# Mutating a nanobody against a DUF2969 protein

The target is a DUF2969 domain-containing protein from Lactobacillaceae.

Target sequence: MLKITYLDGGIEKTKEYKNGDQFVAIQQLEVPDFEDYVKIVRVTEDNQELSLKDSTMYGLYNYLINK

Starting nanobody, numbered sequentially rather than by an antibody scheme: EVQLVESGGGLVQPGGSLTLSCAASGSTSSIYLTAWYRQAPGKKRELVAGISRSGSTFYADSVKGRFTISRDNAKNSVYLQMNSLRAEDTAVYYCAVVPGGIYGKAHWGQGTLVTVSS

Predicted starting complex, target first:
């Protein structure tokens, strides 16, 4: 379970994916779920919080494909 | 560079089955995941199913329980078994691979048409 808490217009919202692979696959779409610059408040993978160097969707994407 | 060839599309009646194949060639050692997407007429492309390097699978809610993705590493091929097909499954189906590493951008196949009609 990948669980992302992100900011949308200053409001915290949550999105879940089965795993990081599903997130990566969806971000390949012409209209993905998130723009690269959307800010992440916190993200957990299997209930463990990830520590991102860049706390954006772009930073999460790069973290996932390089781990 | 990776080249992808989709096959297996065709005309099938509602309730029928088809198996799509995606054969990868070229630099296949760095693939992070392989996934199937589809685009119906007048709609945007959507994720259908995917399989990661580890063998983990995921599905869109609309196909869960009807479609199964699988991989044959010896043939560098990924398959989509589509059962209980419905008219709304009519689309061009695209295979894509996402390489690992920095800025892994998907490589797309040319697509194979699936038509579900009486």
């Amino acid at each position: 379970m990948l669980k992302i808490t992100y900011l949308d217009g200053g409001i915290e919202k949550t999105k879940e994916y089965k795993n990081g692979d599903q997130f990566v696959a969806i971000q390949q779409l012409e209209v993905p779920d998130f723009e690269d610059y959307v800010k992440i408040v916190r993200v957990t993978e299997d209930n463990q919080e990830l520590s991102l160097k860049d706390s954006t969707m772009y930073g999460l994407y790069n973290y996932l494909i390089n781990k | 560079e990776v080249q992808l060839v989709e096959s297996g599309g065709g005309l099938v009646q509602p309730g029928g089955s088809l198996t799509l194949s995606c054969a990868a060639s070229g630099s296949t050692s760095s693939i992070y995941l392989t996934a199937w997407y589809r685009q119906a007429p007048g709609k945007k492309r959507e994720l259908v199913a995917g399989i990661s390097r580890s063998g983990s699978t995921f599905y869109a809610d609309s196909v869960k329980g009807r479609f199964t993705i699988s991989r044959d590493n010896a043939k560098n091929s990924v398959y989509l078994q589509m059962n209980s097909l419905r008219a709304e499954d009519t689309a061009v189906y695209y295979c894509a691979v996402v390489p690992g590493g920095i800025y892994g951008k998907a490589h797309w196949g040319q697509g194979t048409l699936v038509t579900v009609s009486s």

All structures and binding effects here are computed predictions, not laboratory measurements.

## Step 1: L33V + V98A

Would L33V + V98A count as affinity maturation? No, predicted affinity erodes, and the starting sequence remains the working design.

Binder Leu33 in CDR1 rests against target Asp21, Val24 and Ala25, while binder Val98 in CDR3 meets target Gln28. The variant cannot be placed reliably on the target. Both replacements are smaller and may leave gaps along this helix.

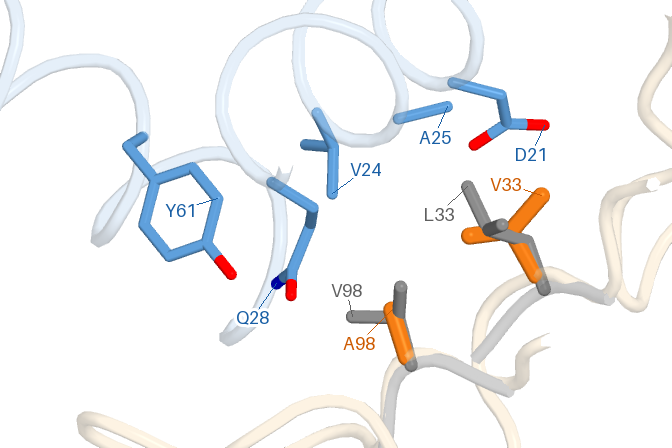
L33V + V98A near target Asp21, Val24, Ala25 and Gln28, with old side chains gray, new ones orange and target residues blue. Throughout, dashed lines are the polar contacts of just the one model drawn; only those that persist from model to model count as bonds in the text.

## Step 2: Y32M + S52R + I102Y

Which way does affinity move with Y32M + S52R + I102Y? Sharply downward in the prediction, so none is kept.

Binder Tyr32 and Ser52 both hydrogen-bond to target Asp21, and the tyrosine also lies against target Val24, Leu64 and Ile65. Binder Ile102 only grazes target Asn66. No dependable structure emerges, but removing both hydroxyls that serve the aspartate is a plausible cost.

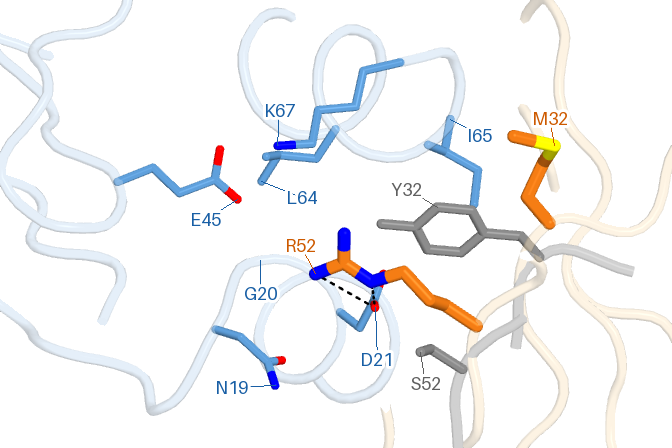
Y32M + S52R near target Asp21, Leu64 and Ile65.

## Step 3: Y32F + F58H + V98E

How does Y32F + F58H + V98E affect recognition of the target? Predicted recognition suffers badly, and the working design stands.

Phenylalanine at binder position 32 lacks the hydroxyl that bonds to target Asp21. Binder Phe58, which covers target Asp21, Gln22 and Ala25, becomes more polar, and position 98 gains a charge. The resulting complex is uncertain, and any of the three could be responsible.

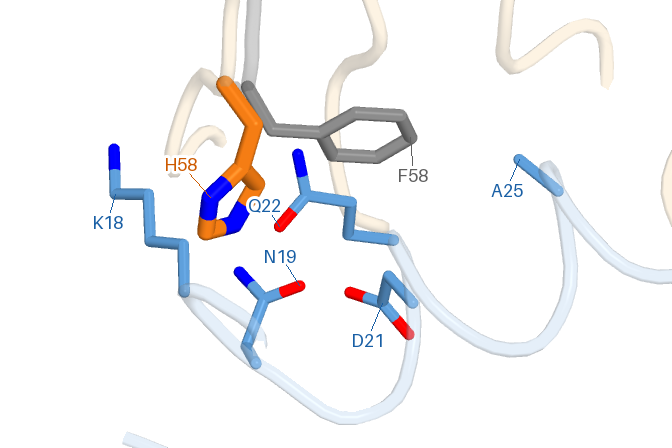
F58H, overlaid on the earlier pose, near target Asp21, Gln22 and Ala25.

## Step 4: I102S + Y103I

Does I102S + Y103I confer improved recognition? No, modelled recognition is essentially unaffected, and the pair is not adopted.

Binder Tyr103 leans on target Tyr58, whereas Ile103 finds no lasting partner. Binder Ser102 brushes target Tyr58, Asn62, Ile65 and Asn66. The aromatic contact seems dispensable, at least in this combination.

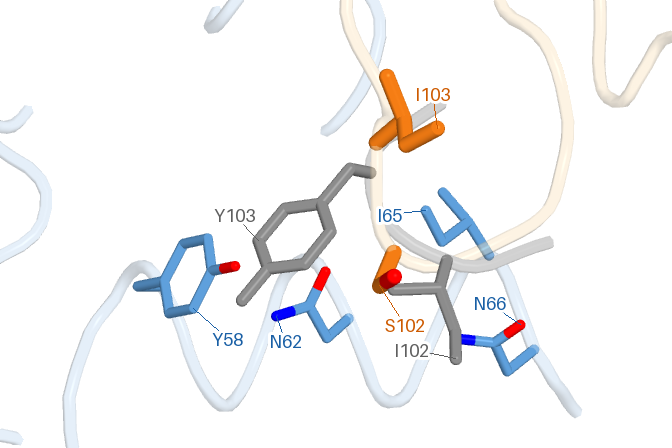
I102S + Y103I near target Tyr58, Asn62, Ile65 and Asn66.

## Step 5: L33T + S52E + K105R

What is the verdict on L33T + S52E + K105R? Strongly detrimental to predicted binding, so the set is dropped.

Binder Lys105 scarcely reaches target Gln28, so suspicion falls on the other sites, although the new contacts are unresolved. Threonine shortens the nonpolar side chain at binder position 33, and Glu52 puts a negative charge where serine bonds to target Asp21, inviting repulsion.

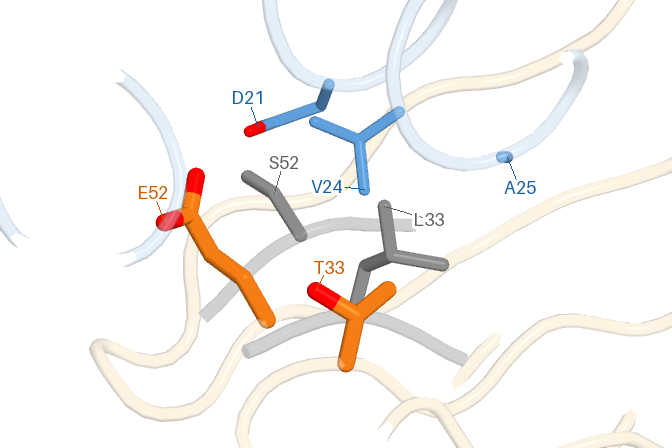
L33T + S52E near target Asp21, Val24 and Ala25.

## Step 6: G101V + I102D

Would G101V + I102D hurt how the binder sticks? No, it is predicted to help, and both mutations enter the working design.

Binder Asp102 hydrogen-bonds to target Asn66, which isoleucine only skims; a carboxylate is a natural acceptor for an amide. Binder Val101, like the glycine, touches the target lightly. Binder Val98 also gains contact with target Val24, and binder Tyr103 with target Asn62, suggesting that CDR3 settles differently.

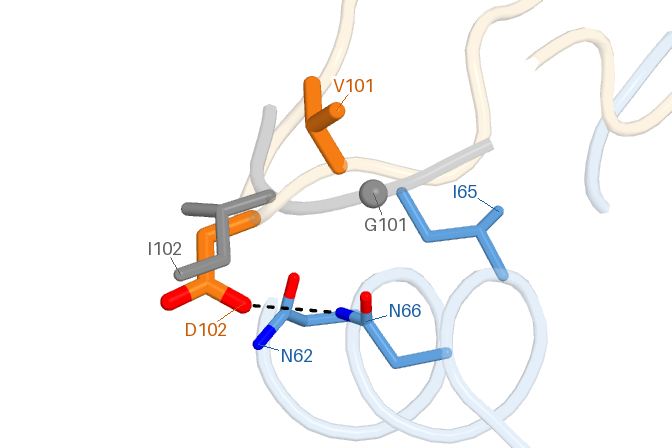
G101V + I102D near target Asn62, Ile65 and Asn66.

## Step 7: V98Q

Is V98Q an affinity-maturing mutation? No, it severely erodes computed affinity, and valine stays.

Binder Val98 now nestles against target Val24 and Gln28. With glutamine, no convincing binding arrangement appears. A longer, polar side chain probably fits poorly in a space suited to a compact hydrocarbon.

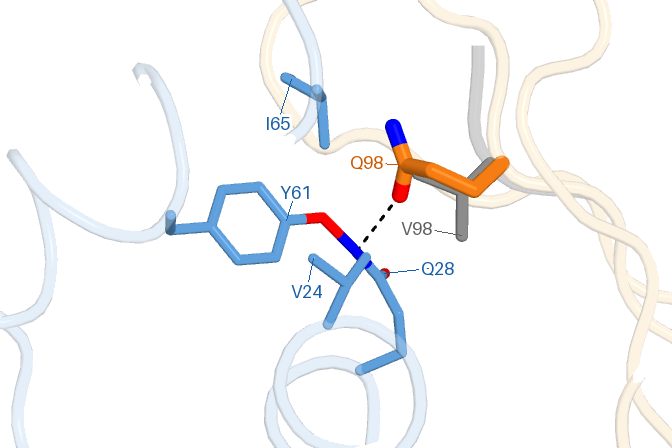
V98Q near target Val24, Gln28, Tyr61 and Ile65.

## Step 8: D102I

In which direction does D102I move affinity? Nowhere much, by prediction, and the working design keeps Asp102.

Restoring isoleucine trades the hydrogen bond to target Asn66 for packing against target Asn62, with other contacts shifting around it. This variant differs from the start only by G101V, so binder Val101 appears sufficient for the gain in step 6, perhaps by restricting the loop.

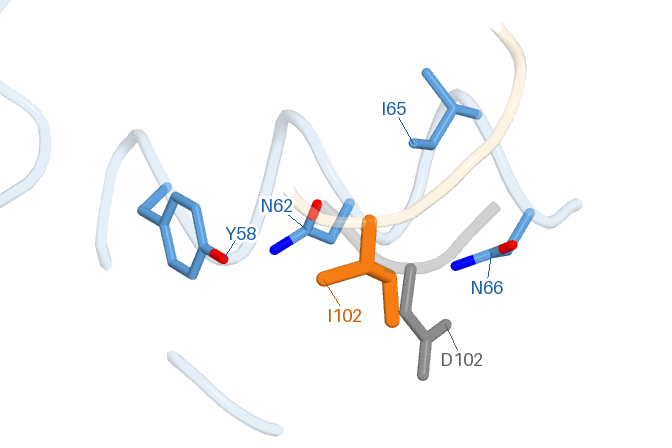
D102I near target Asn62 and Asn66.

## Step 9: Y103F + A106S

What does Y103F + A106S do to recognition? Modelled recognition suffers greatly, and neither mutation is retained.

Binder Phe103 still meets target Tyr58 but loses the tyrosine's packing and backbone hydrogen bond with target Asn62. Binder Ser106 hydrogen-bonds to target Gln28, replacing alanine's backbone bond and packing there. Binder Trp108 also leaves that glutamine, and binder Gly104 loses its bond to target Tyr61. CDR3 may be seated less well, though neither mutation can be singled out.

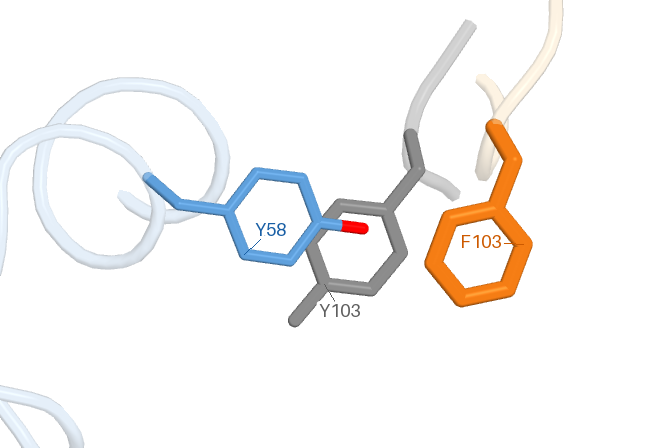
Y103F near target Tyr58, with the old binder overlaid on the new pose.

## Step 10: K105P

Does K105P improve recognition? No, predicted recognition worsens, so the working design is unchanged.

Binder Lys105 makes only glancing contact with target Gln28, Tyr58 and Tyr61, and proline retains just the first. Nearby, hydrogen bonds disappear between binder Asp102 and target Asn66, and between binder Gly104 and target Tyr61. Proline's constrained backbone may reshape this version of the loop.

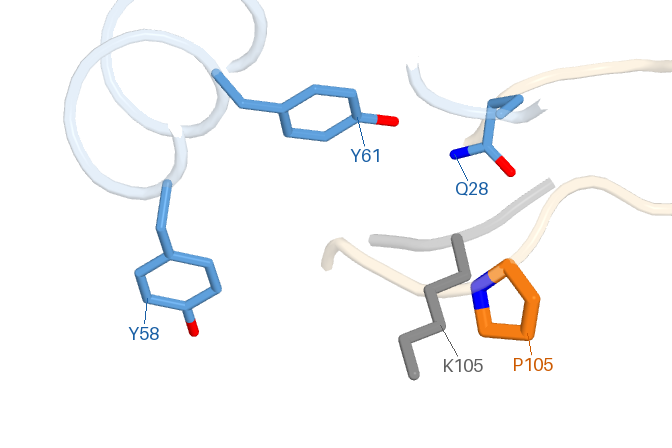
K105P near target Gln28, Tyr58 and Tyr61.

## Step 11: L33D + G100L + Y103R

What is the verdict on L33D + G100L + Y103R? Highly detrimental in the model, and the trio is set aside.

Binder Gly100 lies lightly against target Ile65 and Asn66, and binder Tyr103 engages target Tyr58 and Asn62; where their replacements sit is unclear. L33D swaps a nonpolar contact for a carboxylate beside target Asp21, a likely penalty that this combination cannot isolate.

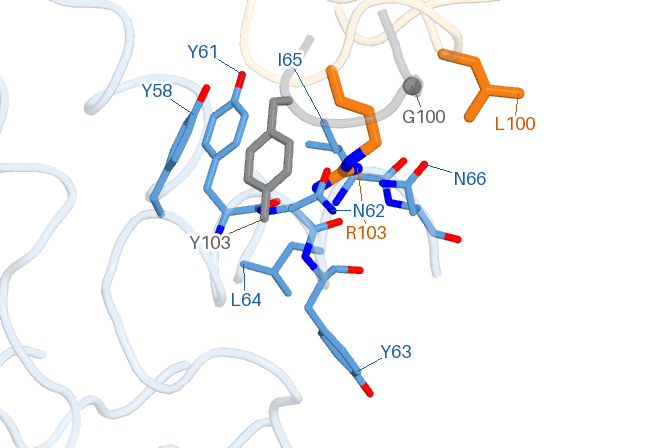
G100L + Y103R, overlaid on the earlier pose, near target Tyr58, Asn62, Ile65 and Asn66.

## Step 12: L33T

Would L33T hurt the binder's grip? Yes, it is predicted to hurt a great deal, and leucine stays.

Binder Leu33 fits against target Asp21, Val24 and Ala25, while threonine hardly reaches the first two. Binder Trp108 also loses contact with target Gln28. This lone mutation suggests that the helix needs leucine's nonpolar reach, and it could explain much of step 5.

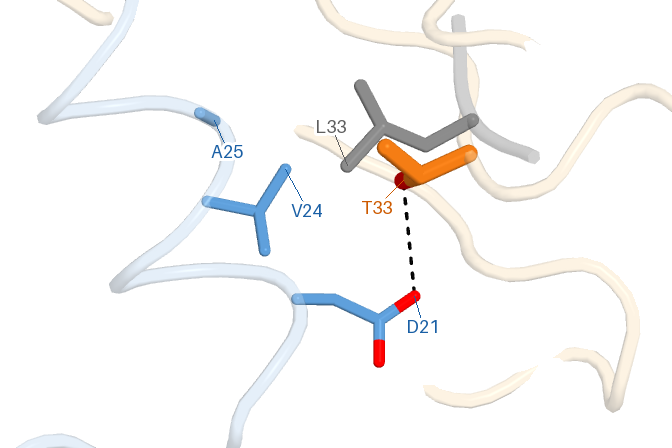
L33T near target Asp21, Val24 and Ala25.

## Step 13: Y103R

Would Y103R alone mature affinity? Yes, predicted affinity rises, and Arg103 joins the working design.

The arginine preserves contact with target Tyr58 and adds a salt bridge to target Asp36, a pairing suited to its long stem and charged tip. Elsewhere, binder Ser56 gains a hydrogen bond to target Asp21. The gains apparently outweigh losses such as the bond from binder Gly104 to target Tyr61. In step 11, the accompanying mutations evidently mask this benefit.

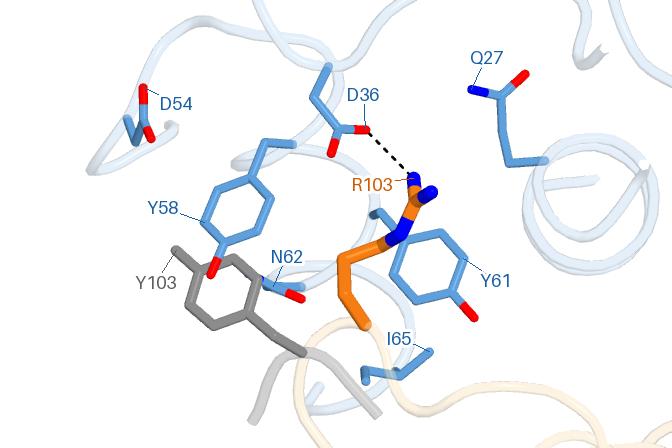
Y103R near target Gln27, Asp36, Tyr58 and Tyr61.

## Step 14: R53S + G100R + K105P

Where does affinity go with R53S + G100R + K105P? Upward in the prediction, and all three are carried forward.

Binder Arg100 hydrogen-bonds to the backbone of target Ile65, which glycine merely brushes. Binder Arg103 adds a bond to the backbone of target Gln27 and packs against target Asp36. Binder position 53 has no stable contact before or after, and Pro105 only grazes target Gln28. Credit cannot be divided: the proline, unfavorable in step 10, may suit the altered loop or simply be outweighed.

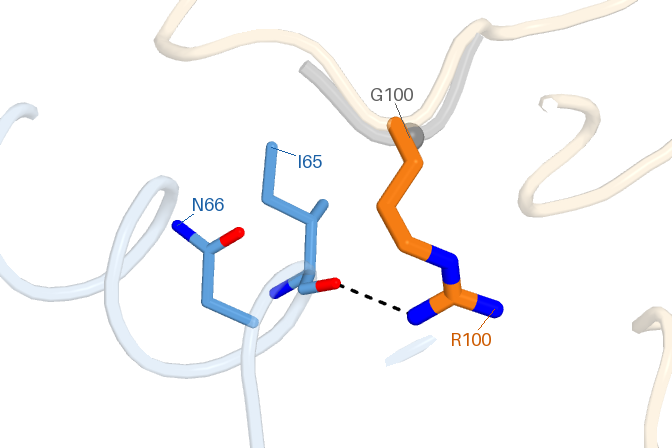
G100R near target Ile65 and Asn66.

## Step 15: L33H + G104S

How does recognition respond to L33H + G104S? It suffers heavily in the model, so both are discarded.

Binder His33 touches the same target residues as leucine, though with a more polar ring. Binder Ser104 loses the backbone hydrogen bond that glycine now makes to target Gln28. Bonds from binder Ser52 to target Asp21 and from binder Arg103 to target Gln27 also vanish, so either mutation may disturb its neighbors.

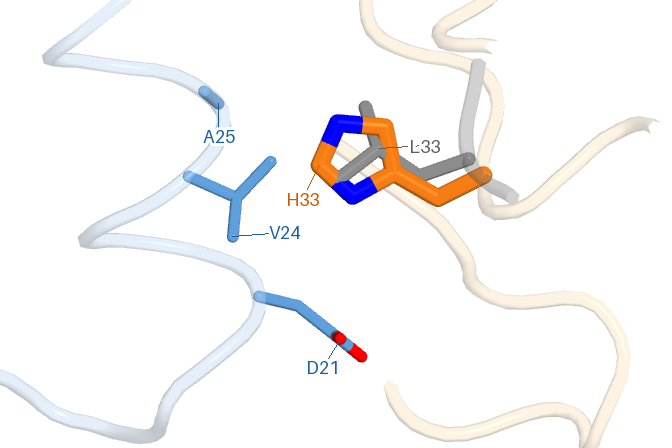
L33H near target Asp21, Val24 and Ala25.

## Step 16: P99G + V101I + D102L

Does P99G + V101I + D102L confer better recognition? No, computed recognition worsens, and the working design holds.

Binder positions 99 and 101 stay in faint contact with target Ile65. Binder Leu102 keeps the aspartate's packing against target Asn62, but its side chain cannot hydrogen-bond to target Asn66. Replacing proline with glycine might also loosen the loop.

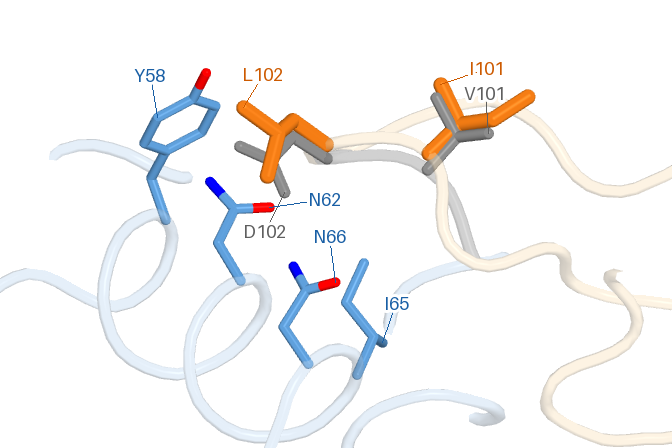
V101I + D102L near target Asn62, Ile65 and Asn66.

## Step 17: D102L

What is the verdict on D102L alone? Detrimental to predicted binding, so Asp102 remains.

Again the contact with target Asn62 survives and the bond to target Asn66 goes, which could account for step 16. Yet isoleucine loses that bond without penalty in step 8, so the cost seems to depend on the surrounding loop or the replacement's shape.

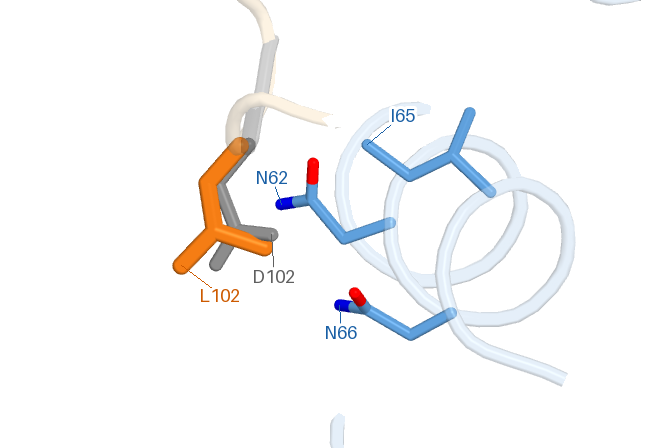
D102L near target Asn62, Ile65 and Asn66.

## What this target wants from a binder

The best design carries R53S + G100R + G101V + I102D + Y103R + K105P. It has a confidently modelled interface and is predicted to bind far better than the start.

Final sequence: EVQLVESGGGLVQPGGSLTLSCAASGSTSSIYLTAWYRQAPGKKRELVAGISSSGSTFYADSVKGRFTISRDNAKNSVYLQMNSLRAEDTAVYYCAVVPRVDRGPAHWGQGTLVTVSS

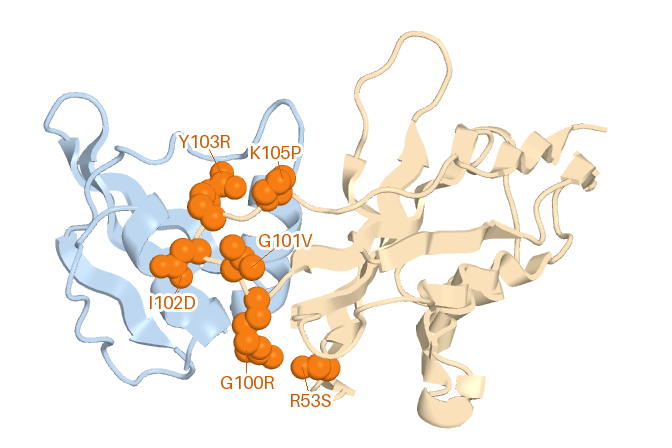
The final complex, with the target pale blue, the binder pale orange and mutated side chains as orange spheres.

Along the target helix bearing Asp21, Val24, Ala25 and Gln28, the predictions favor preserving the binder's original chemistry. Binder Tyr32, Ser52 and Ser56 offer hydroxyls to the aspartate, while Leu33, Phe58 and compact Val98 supply nonpolar packing, supported by framework Tyr37 and Leu47. The evidence is most direct for Leu33 and Val98.

In CDR3, they favor arginine at 103 to reach target Asp36 and Tyr58, valine at 101, and aspartate at 102 facing target Asn66. Binder Arg100 adds a bond to the target backbone, although its benefit is never isolated. Small binder residues Gly104 and Ala106 hold target Gln28 through their backbones.

The predictions argue against shorter or polar side chains at binder positions 33 and 98, and against leucine at 102 in the final loop. More tentatively, since these mutations come only in groups, they disfavor removing hydroxyls or adding acids near target Asp21, and placing serine at binder position 104 or 106.